The target is the bacterial RNA chaperone Hfq: MRPSLTDLKDQVSGPRGQQRKKPAPPEQTNAENFYYVKQMQARTPMVVVLQDGEQIRGVIEWYDKTCIKVHRQGEPNLLVYKPSIKYLYKENDQGEKA

The starting binder is a nanobody, numbered sequentially along its chain: EVQLVESGGGLVQAGGSLRLSCAASGRTNSIYAMGWFRQAPGKERTFVARIYWFDGSTYYADSVKGRFTISRDNAKNTVYLQMNSLKPEDTAIYYCAALAVTGRGGPYDYWGQGTQVTVSS

Modelled complex:
């Protein structure tokens, strides 16, 4: 839970946490975070394509603002920094293509 | 770092069966998937079948579904292609291929030399 959630305003109709205020607008769309969470929960096999063309195949274990942690079968897990990522996709989106 | 060797090709009559093998050696712990491709004379190399290491799931080209089965040996780094109900159209060089957990993308990262399959009518 973020410690600054609803207490950033000095406007109160009384002491802070008990009064109900109009909900703040969403801070962001969170579309990227939602995508990661969905794939993590489903243990989706992912293909992470790096800017230099390297492809990393595995499951996203966790993520934060700057990186994702990728579990690879039979190899050490990688902490991959997002600026190095060109794009990523689900393994089965390629279907039967070689 | 991964070497693939196919075997089991040969001449077979239409309606017959053949089993191809592909043995992987070298840095085999890095294998993510293995599969089979084929190339008929004068044609492009095409996908036949693939098996993934992480869950054993299999995928097949429409032209071979129901006739071919890809499988792996649990104790060996060997993949098999069981080919049943063979047709003259299945005549091709069959190549084993492997995808690495880290690689350069498609086509597959490692390839065998190929084994000839000829189906006579």
């Amino acid at each position: 839970m973020r410690p600054s959630l609803t207490d950033l305003k000095d406007q109160v109709s009384g002491p802070r946490g008990q009064q109900r205020k109009k909900p703040a607008p969403p801070e962001q769309t969170n579309a990227e975070n939602f995508y990661y969470v969905k794939q993590m929960q489903a243990r989706t096999p992912m293909v992470v394509v790096l800017q230099d063309g390297e492809q990393i195949r595995g499951v996203i274990e966790w993520y934060d603002k700057t990186c994702i942690k990728v579990h690879r079968q039979g190899e050490p897990n990688l902490l991959v920094y997002k600026p190095s990522i060109k794009y990523l996709y689900k393994e089965n989106d390629q279907g039967e293509k070689a | 770092e991964v070497q693939l060797v196919e075997s089991g090709g040969g001449l077979v009559q239409a309606g017959g069966s053949l089993r191809l093998s592909c043995a992987a050696s070298g840095r085999t712990n890095s294998i993510y998937a293995m599969g089979w491709f084929r190339q008929a004379p004068g044609k492009e190399r095409t996908f036949v079948a693939r098996i993934y290491w992480f869950d054993g799931s299999t995928y097949y080209a429409d032209s071979v579904k129901g006739r071919f089965t890809i499988s792996r040996d649990n104790a060996k780094n060997t993949v098999y292609l069981q080919m049943n109900s063979l047709k003259p159209e299945d005549t091709a060089i069959y190549y084993c291929a492997a995808l690495a957990v880290t690689g350069r993308g498609g086509p597959y990262d490692y390839w065998g030399q190929g084994t000839q399959v000829t189906v006579s009518s």

All structures and changes in binding described here are computed predictions, not measurements.

The first candidate, Tyr32Trp + Phe54Tyr, is predicted to bind better than the starting design. In the binder's CDR1, Tyr32 lies against the target's Arg57 and Glu91 and hydrogen-bonds to Glu91. The larger tryptophan keeps these contacts and also reaches the target's Pro45 and Gly58. In CDR2, Tyr54 stays on Pro45 but loses the backbone hydrogen bond that Phe54 makes to the target's Gln73. The broader ring at 32 may explain the gain, though neither mutation is tested alone. The pair becomes the running best.

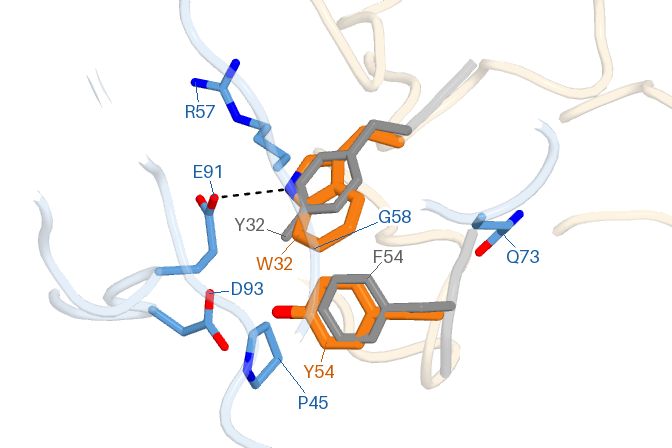
Tyr32Trp + Phe54Tyr near the target's Pro45, Arg57, Gly58, Gln73 and Glu91, with old side chains gray, new ones orange and target residues blue. Dashes in these pictures mark polar contacts in a single prediction; the text goes by what most predictions agree on, which may be fewer bonds.

Asn29Ser + Arg50Val + Gly103Asp: a far worse binder, by prediction. In the running best, Asn29 hydrogen-bonds to the backbone of the target's Gly74, Arg50 grazes its Glu96, and Gly103 in CDR3 pairs backbone to backbone with its Gln55. The candidate has no reliable pose, so its contacts cannot be read. Aspartate at 103 could crowd the backbone pairing and adds negative charge near an acidic stretch of the target, but any of the mutations could be responsible. All are dropped.

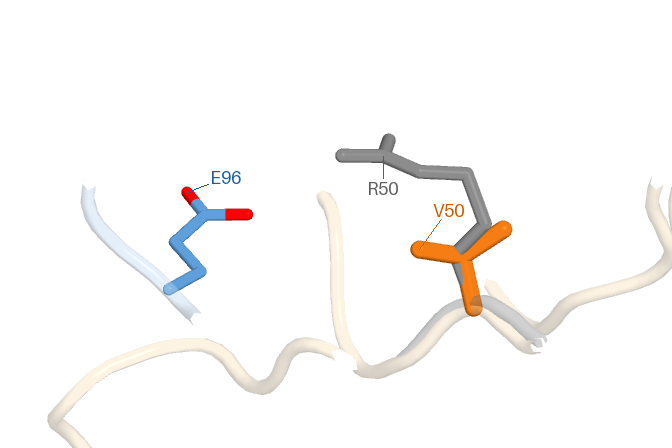
Arg50Val laid onto the earlier design's pose, beside the target's Glu96.

Binding is modelled for Trp32Phe, which hurts it. The binder's tryptophan covers the target's Pro45, Arg57, Gly58 and Glu91 and donates a hydrogen bond to Glu91. Phenylalanine is smaller and has no donor, which may matter in this setting, although the candidate's placement is too uncertain to show it. Trp32 stays.

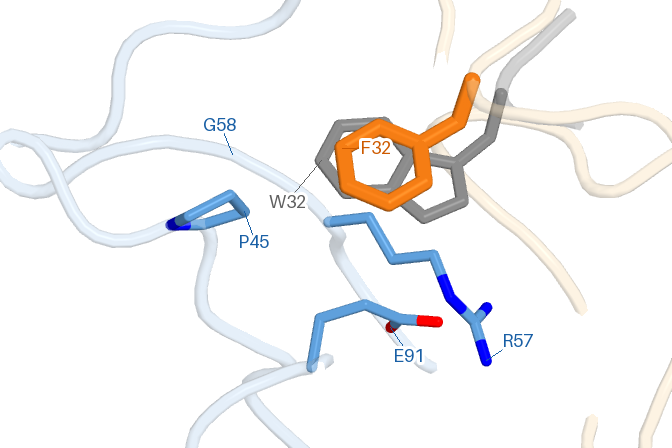
Trp32Phe with the target's Pro45, Arg57, Gly58 and Glu91.

Against the running best, Ser30His + Thr58Lys + Thr102Asn is computed to be worse. The binder's Ser30 rests on the target's Glu75, Thr58 has no lasting contact, and Thr102 lies against the target's Glu54 while hydrogen-bonding to its Arg72. Asparagine can also form hydrogen bonds, but its different shape may not satisfy both neighbors. No dependable pose emerges to test that idea, and the mutations are discarded.

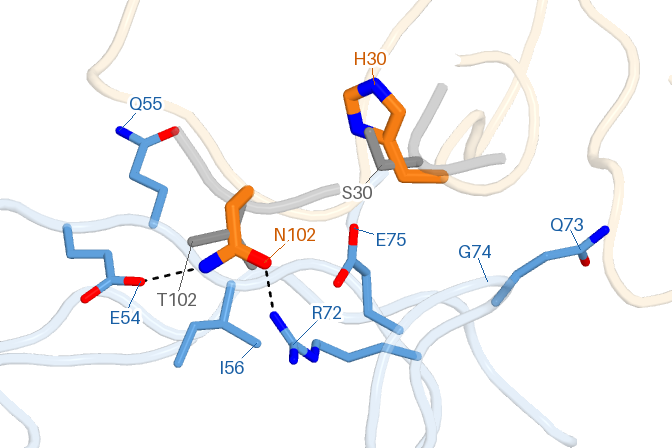
Thr102Asn and Ser30His near the target's Glu54, Arg72 and Glu75.

Trp32Tyr + Val101Pro: a much weaker predicted binder, with no settled pose. Val101 in CDR3 makes a main-chain hydrogen bond with the backbone of the target's Arg57 and touches its Arg72 and Glu75. Proline lacks an amide hydrogen and restricts the chain, so it plausibly disrupts this pairing. The accompanying mutation also gives up tryptophan's wider reach at 32. Neither is kept.

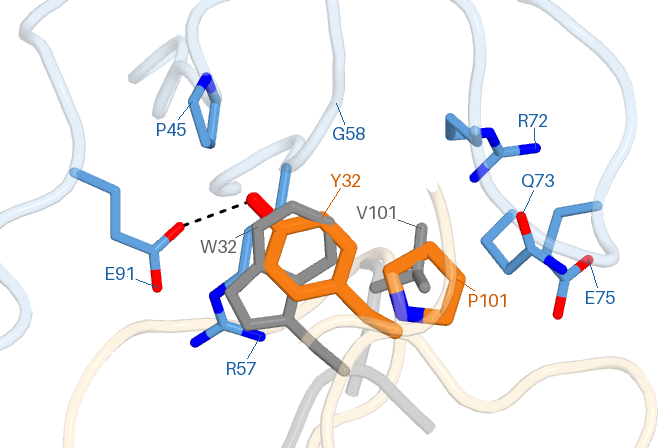
Val101Pro and Trp32Tyr near the target's Pro45, Arg57, Arg72, Glu75 and Glu91.

Binding is computed for Leu99Ile + Arg104Ser, which neither helps nor hurts appreciably. In CDR3, isoleucine lies against the target's Arg57 just as leucine does. Arg104 hydrogen-bonds to the backbone of the target's Asp52 and rests on Gly53, whereas serine only brushes Gly53. The arginine's contacts therefore seem to add little, unless the two mutations offset each other. The running best is unchanged.

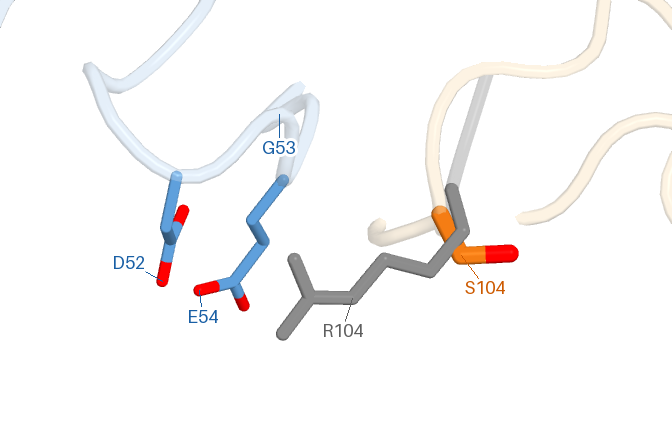
Arg104Ser beside the target's Asp52, Gly53 and Glu54.

Tyr54Phe + Val101His is predicted to improve on the running best. His101 retains valine's backbone pairing with the target's Arg57 and its contact with Arg72 and Glu75. It also leans on Gln73 and adds hydrogen bonds to the Gln73 backbone and to Glu75, so a polar ring appears to suit this polar target loop. Phe54 extends beyond the target's Pro45 to Arg43, Val59 and Gln73.

The pose shifts as well. The binder's framework residues Phe37 and Arg45 gain contact with the target's Ala98, and the binder's Tyr52 meets Pro45. Meanwhile Ser30 leaves Glu75, and Trp32 stops packing against Glu91. The gain may be spread over these changes, and both mutations are carried forward.

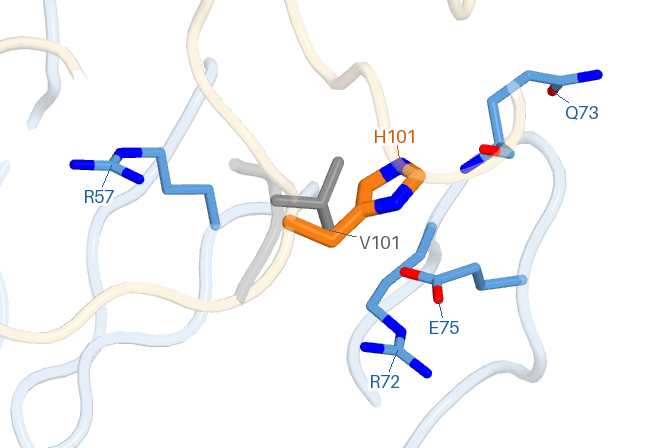
Val101His with the target's Arg57, Arg72, Gln73 and Glu75.

Phe54Arg + Leu99Trp: a far poorer binder in the prediction, which finds no trustworthy pose. Arginine replaces a ring seated on the target's nonpolar Pro45 and Val59, and brings positive charge toward its Arg43. Tryptophan asks for much more room where the binder's Leu99 meets the target's Arg57. Either could account for the loss, and both are set aside.

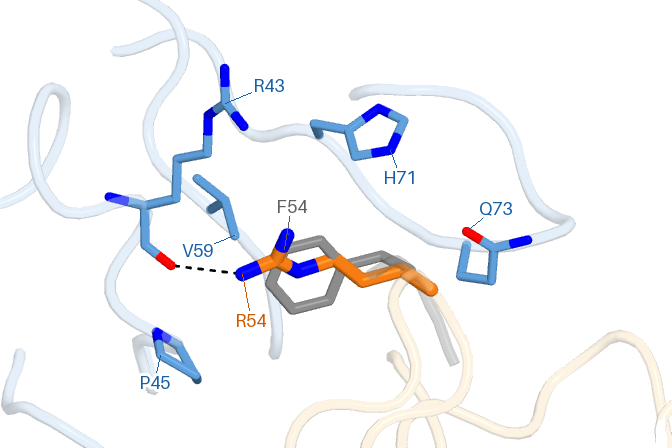
Phe54Arg near the target's Arg43, Pro45, Val59 and Gln73.

Binding is modelled for Arg50Ile + Tyr59Phe, which hurts it badly. In the running best, both CDR2 residues hydrogen-bond to the target's Asn92, and Tyr59 also rests against it. Neither new side chain can form a hydrogen bond, so leaving Asn92 without these partners is a reasonable explanation, though the pose is unresolved. Arg50 and Tyr59 remain.

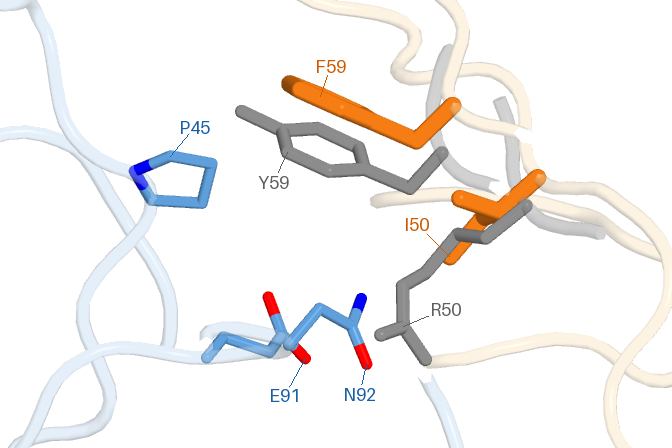
Tyr59Phe + Arg50Ile near the target's Pro45, Glu91 and Asn92.

Compared with the running best, Ile31Ser + Tyr59His is predicted to be far worse and cannot be placed with confidence. The binder's Ile31 only skims the target's Gln73, so Tyr59 has more to lose at the interface. Histidine is polar but shorter, and may fail to reach the target's Asn92. Ile31 could also be supporting the shape of CDR1, so the cause stays open. The candidate is dropped.

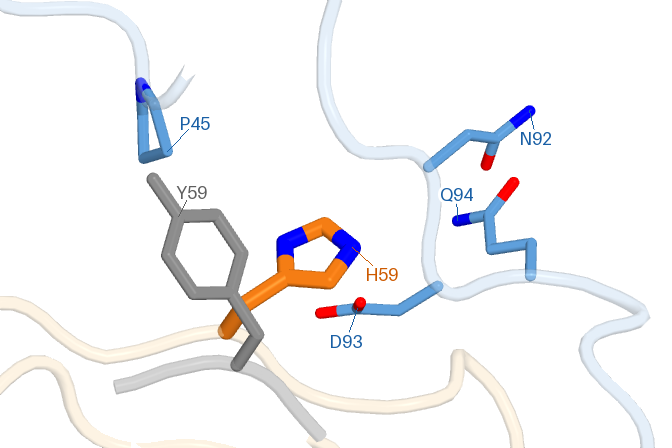
Tyr59His near the target's Pro45, Asn92, Asp93 and Gln94.

Arg50Lys + Phe54Tyr + Pro107Leu: a better binder, as modelled. Lys50 keeps the hydrogen bond to the target's Asn92 and adds close contact and a salt bridge with its Glu96. Tyr54 still touches the target's Arg43, Val59 and Gln73, and trades contact with Pro45 for a hydrogen bond to the Arg43 backbone. In CDR3, Pro107 rests on the target's Ala98, whereas Leu107 makes a backbone hydrogen bond to Arg57, and the neighboring Gly106 gains one to the target's Gln55. Removing proline may let the loop settle differently. Each mutation offers a plausible benefit, and they enter the running best together.

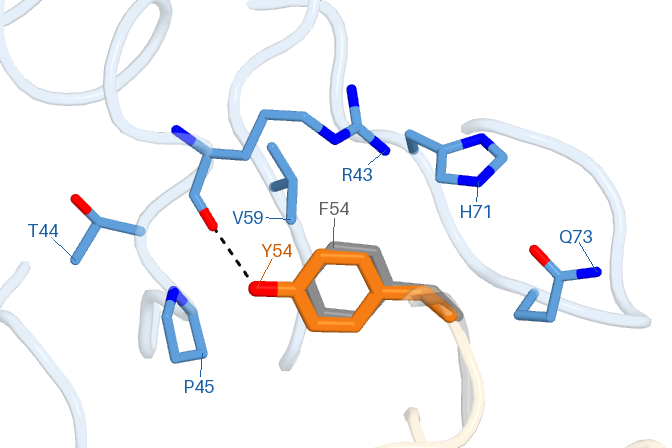
Phe54Tyr with the target's Arg43, Pro45, Val59 and Gln73.

Binding is computed for Trp32Tyr + Tyr54Phe + His101Val, which hurts it severely and leaves no clear pose. These mutations restore the starting residues. They remove the broad ring over the target's Pro45 and Gly58, the hydroxyl available to its Arg43 backbone, and the histidine that hydrogen-bonds to its Gln73 backbone. Lys50 and Leu107 apparently cannot sustain the predicted gains by themselves. The running best stands.

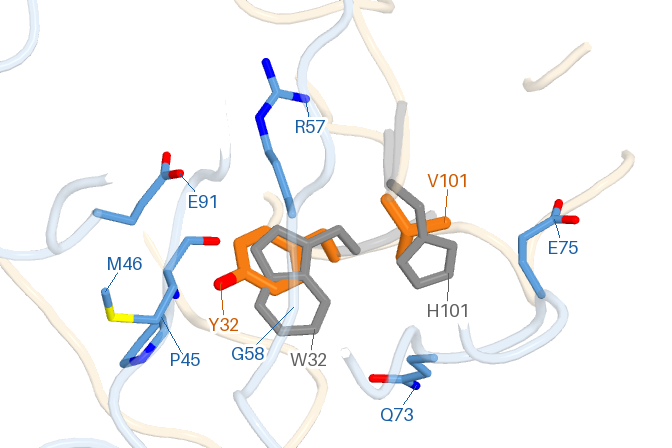
His101Val and Trp32Tyr near the target's Pro45, Arg57, Gly58, Gln73, Glu75 and Glu91.

Trp32Phe, now made in the current running best, is predicted to bind better. Tryptophan here covers the target's Pro45, Arg57 and Gly58 and hydrogen-bonds to Glu91 without packing against it. Phenylalanine gives up that bond but lies against all of these residues. The binder's Lys50 gains a salt bridge to Glu91, and its Leu99 and Leu107 gain contact with Glu91 and Ala98 respectively. In exchange, Lys50 and Tyr52 lose hydrogen bonds to the target's Asn92, and Tyr54 leaves Gln73.

The same mutation was unfavorable before Lys50, His101 and Leu107 arrived. Perhaps the smaller ring pays off only once lysine can take over as the partner of Glu91. A rejected mutation can be worth retesting after its surroundings change, and Phe32 is kept.

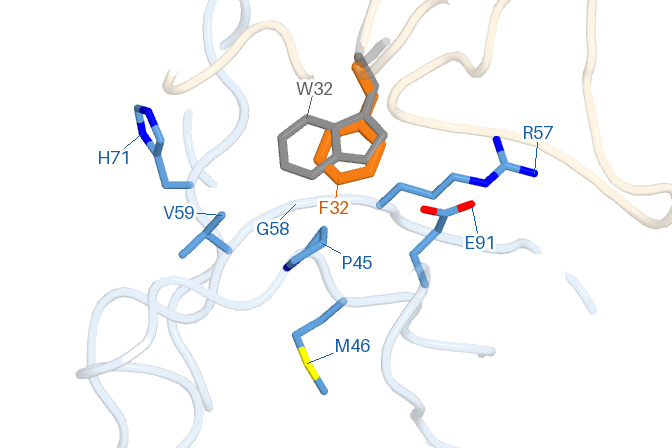
Trp32Phe with the target's Pro45, Arg57, Gly58 and Glu91.

His101Ser: a worse predicted binder. Serine preserves the backbone pairing with the target's Arg57, the contact with Arg72 and the hydrogen bond to Glu75. It loses the hydrogen bond to the Gln73 backbone and the packing against Glu75, and a new bond from the binder's Asn29 to the target's Gly74 backbone does not make up the difference. This single mutation suggests that histidine's size and reach matter in addition to its polarity. His101 stays.

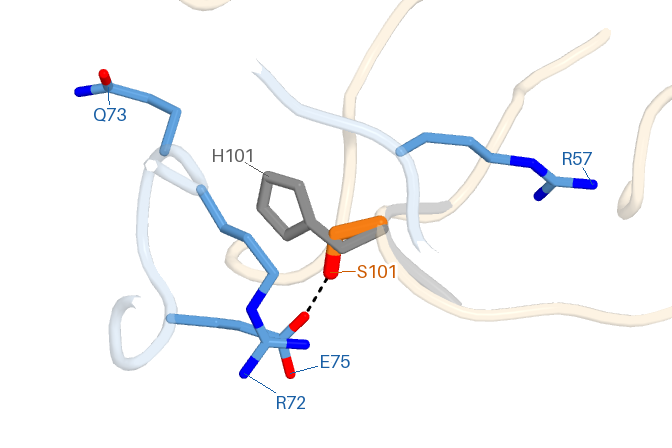
His101Ser with the target's Arg57, Arg72, Gln73 and Glu75.

Binding is modelled for Asn29Gly + Phe32Gly, which hurts it greatly and yields no credible pose. The binder's Asn29 only lightly touches the target's Gln73, Gly74 and Glu75, while Phe32 covers Pro45, Arg57, Gly58 and Glu91. Removing the ring probably leaves a gap, and the added glycines may also loosen CDR1. Both mutations are rejected.

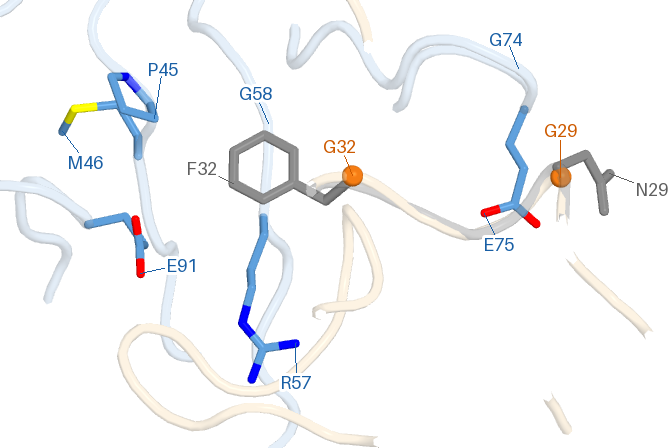
Phe32Gly + Asn29Gly laid onto the earlier design's pose, near the target's Pro45, Arg57, Gly58, Gly74, Glu75 and Glu91.

Relative to the running best, Lys50Asn + Gly106Glu is computed to be far worse, again without a reliable pose. Asparagine is short and neutral, so it cannot replace the salt bridges from Lys50 to the target's Glu91 and Glu96. Gly106 has no steady contact at this stage, but glutamate could constrain CDR3 or be repelled by acidic target residues. The effects cannot be separated, and neither mutation is retained.

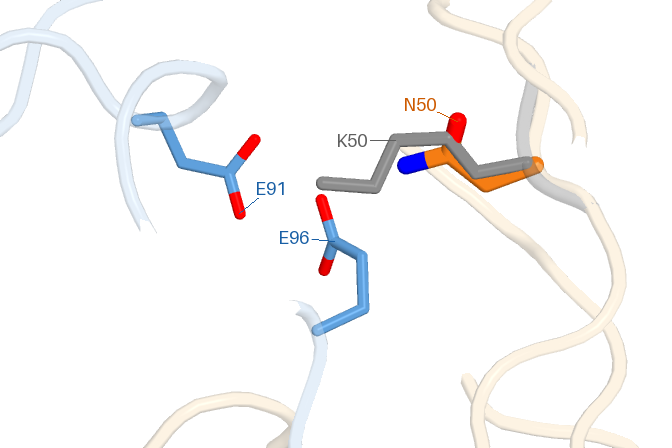
Lys50Asn laid onto the earlier design's pose, beside the target's Glu91 and Glu96.

The best design overall carries Tyr32Phe + Arg50Lys + Phe54Tyr + Val101His + Pro107Leu. It has a confidently modelled interface and is predicted to bind far better than the start.

Its sequence is: EVQLVESGGGLVQAGGSLRLSCAASGRTNSIFAMGWFRQAPGKERTFVAKIYWYDGSTYYADSVKGRFTISRDNAKNTVYLQMNSLKPEDTAIYYCAALAHTGRGGLYDYWGQGTQVTVSS

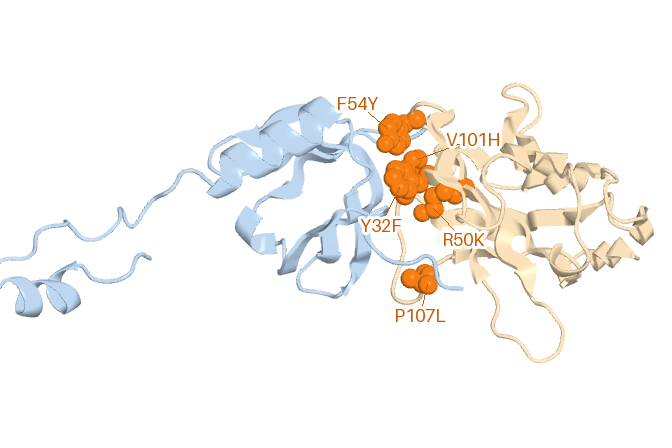
The whole final complex, with the target pale blue, the binder pale orange and the side chains that differ from the start as orange spheres.

For this target, the predictions favor a CDR3 whose backbone, at 101 and 103, pairs with the target's strand at Arg57 and Gln55, with histidine at 101 reaching Gln73 and Glu75. They favor an aromatic ring at binder position 32 over the target's Pro45, Arg57 and Gly58, with phenylalanine preferred to tryptophan once the other mutations are in place. Another ring belongs at 54, where tyrosine can hydrogen-bond to the target's Arg43 backbone. A positive side chain at 50, best lysine here, complements the target's Glu91 and Glu96, while the binder's Tyr52 and Tyr59 supply hydrogen bonds to Glu91 and Asn92. A moderate aliphatic side chain suits 99, and 104 appears tolerant.

The predictions disfavor shrinking His101 to serine. Less certainly, because these mutations come in combinations, they argue against proline at 101, glycine at 32, arginine at 54, tryptophan at 99, a neutral residue at 50, replacing Tyr59, and acidic side chains at 103 or 106.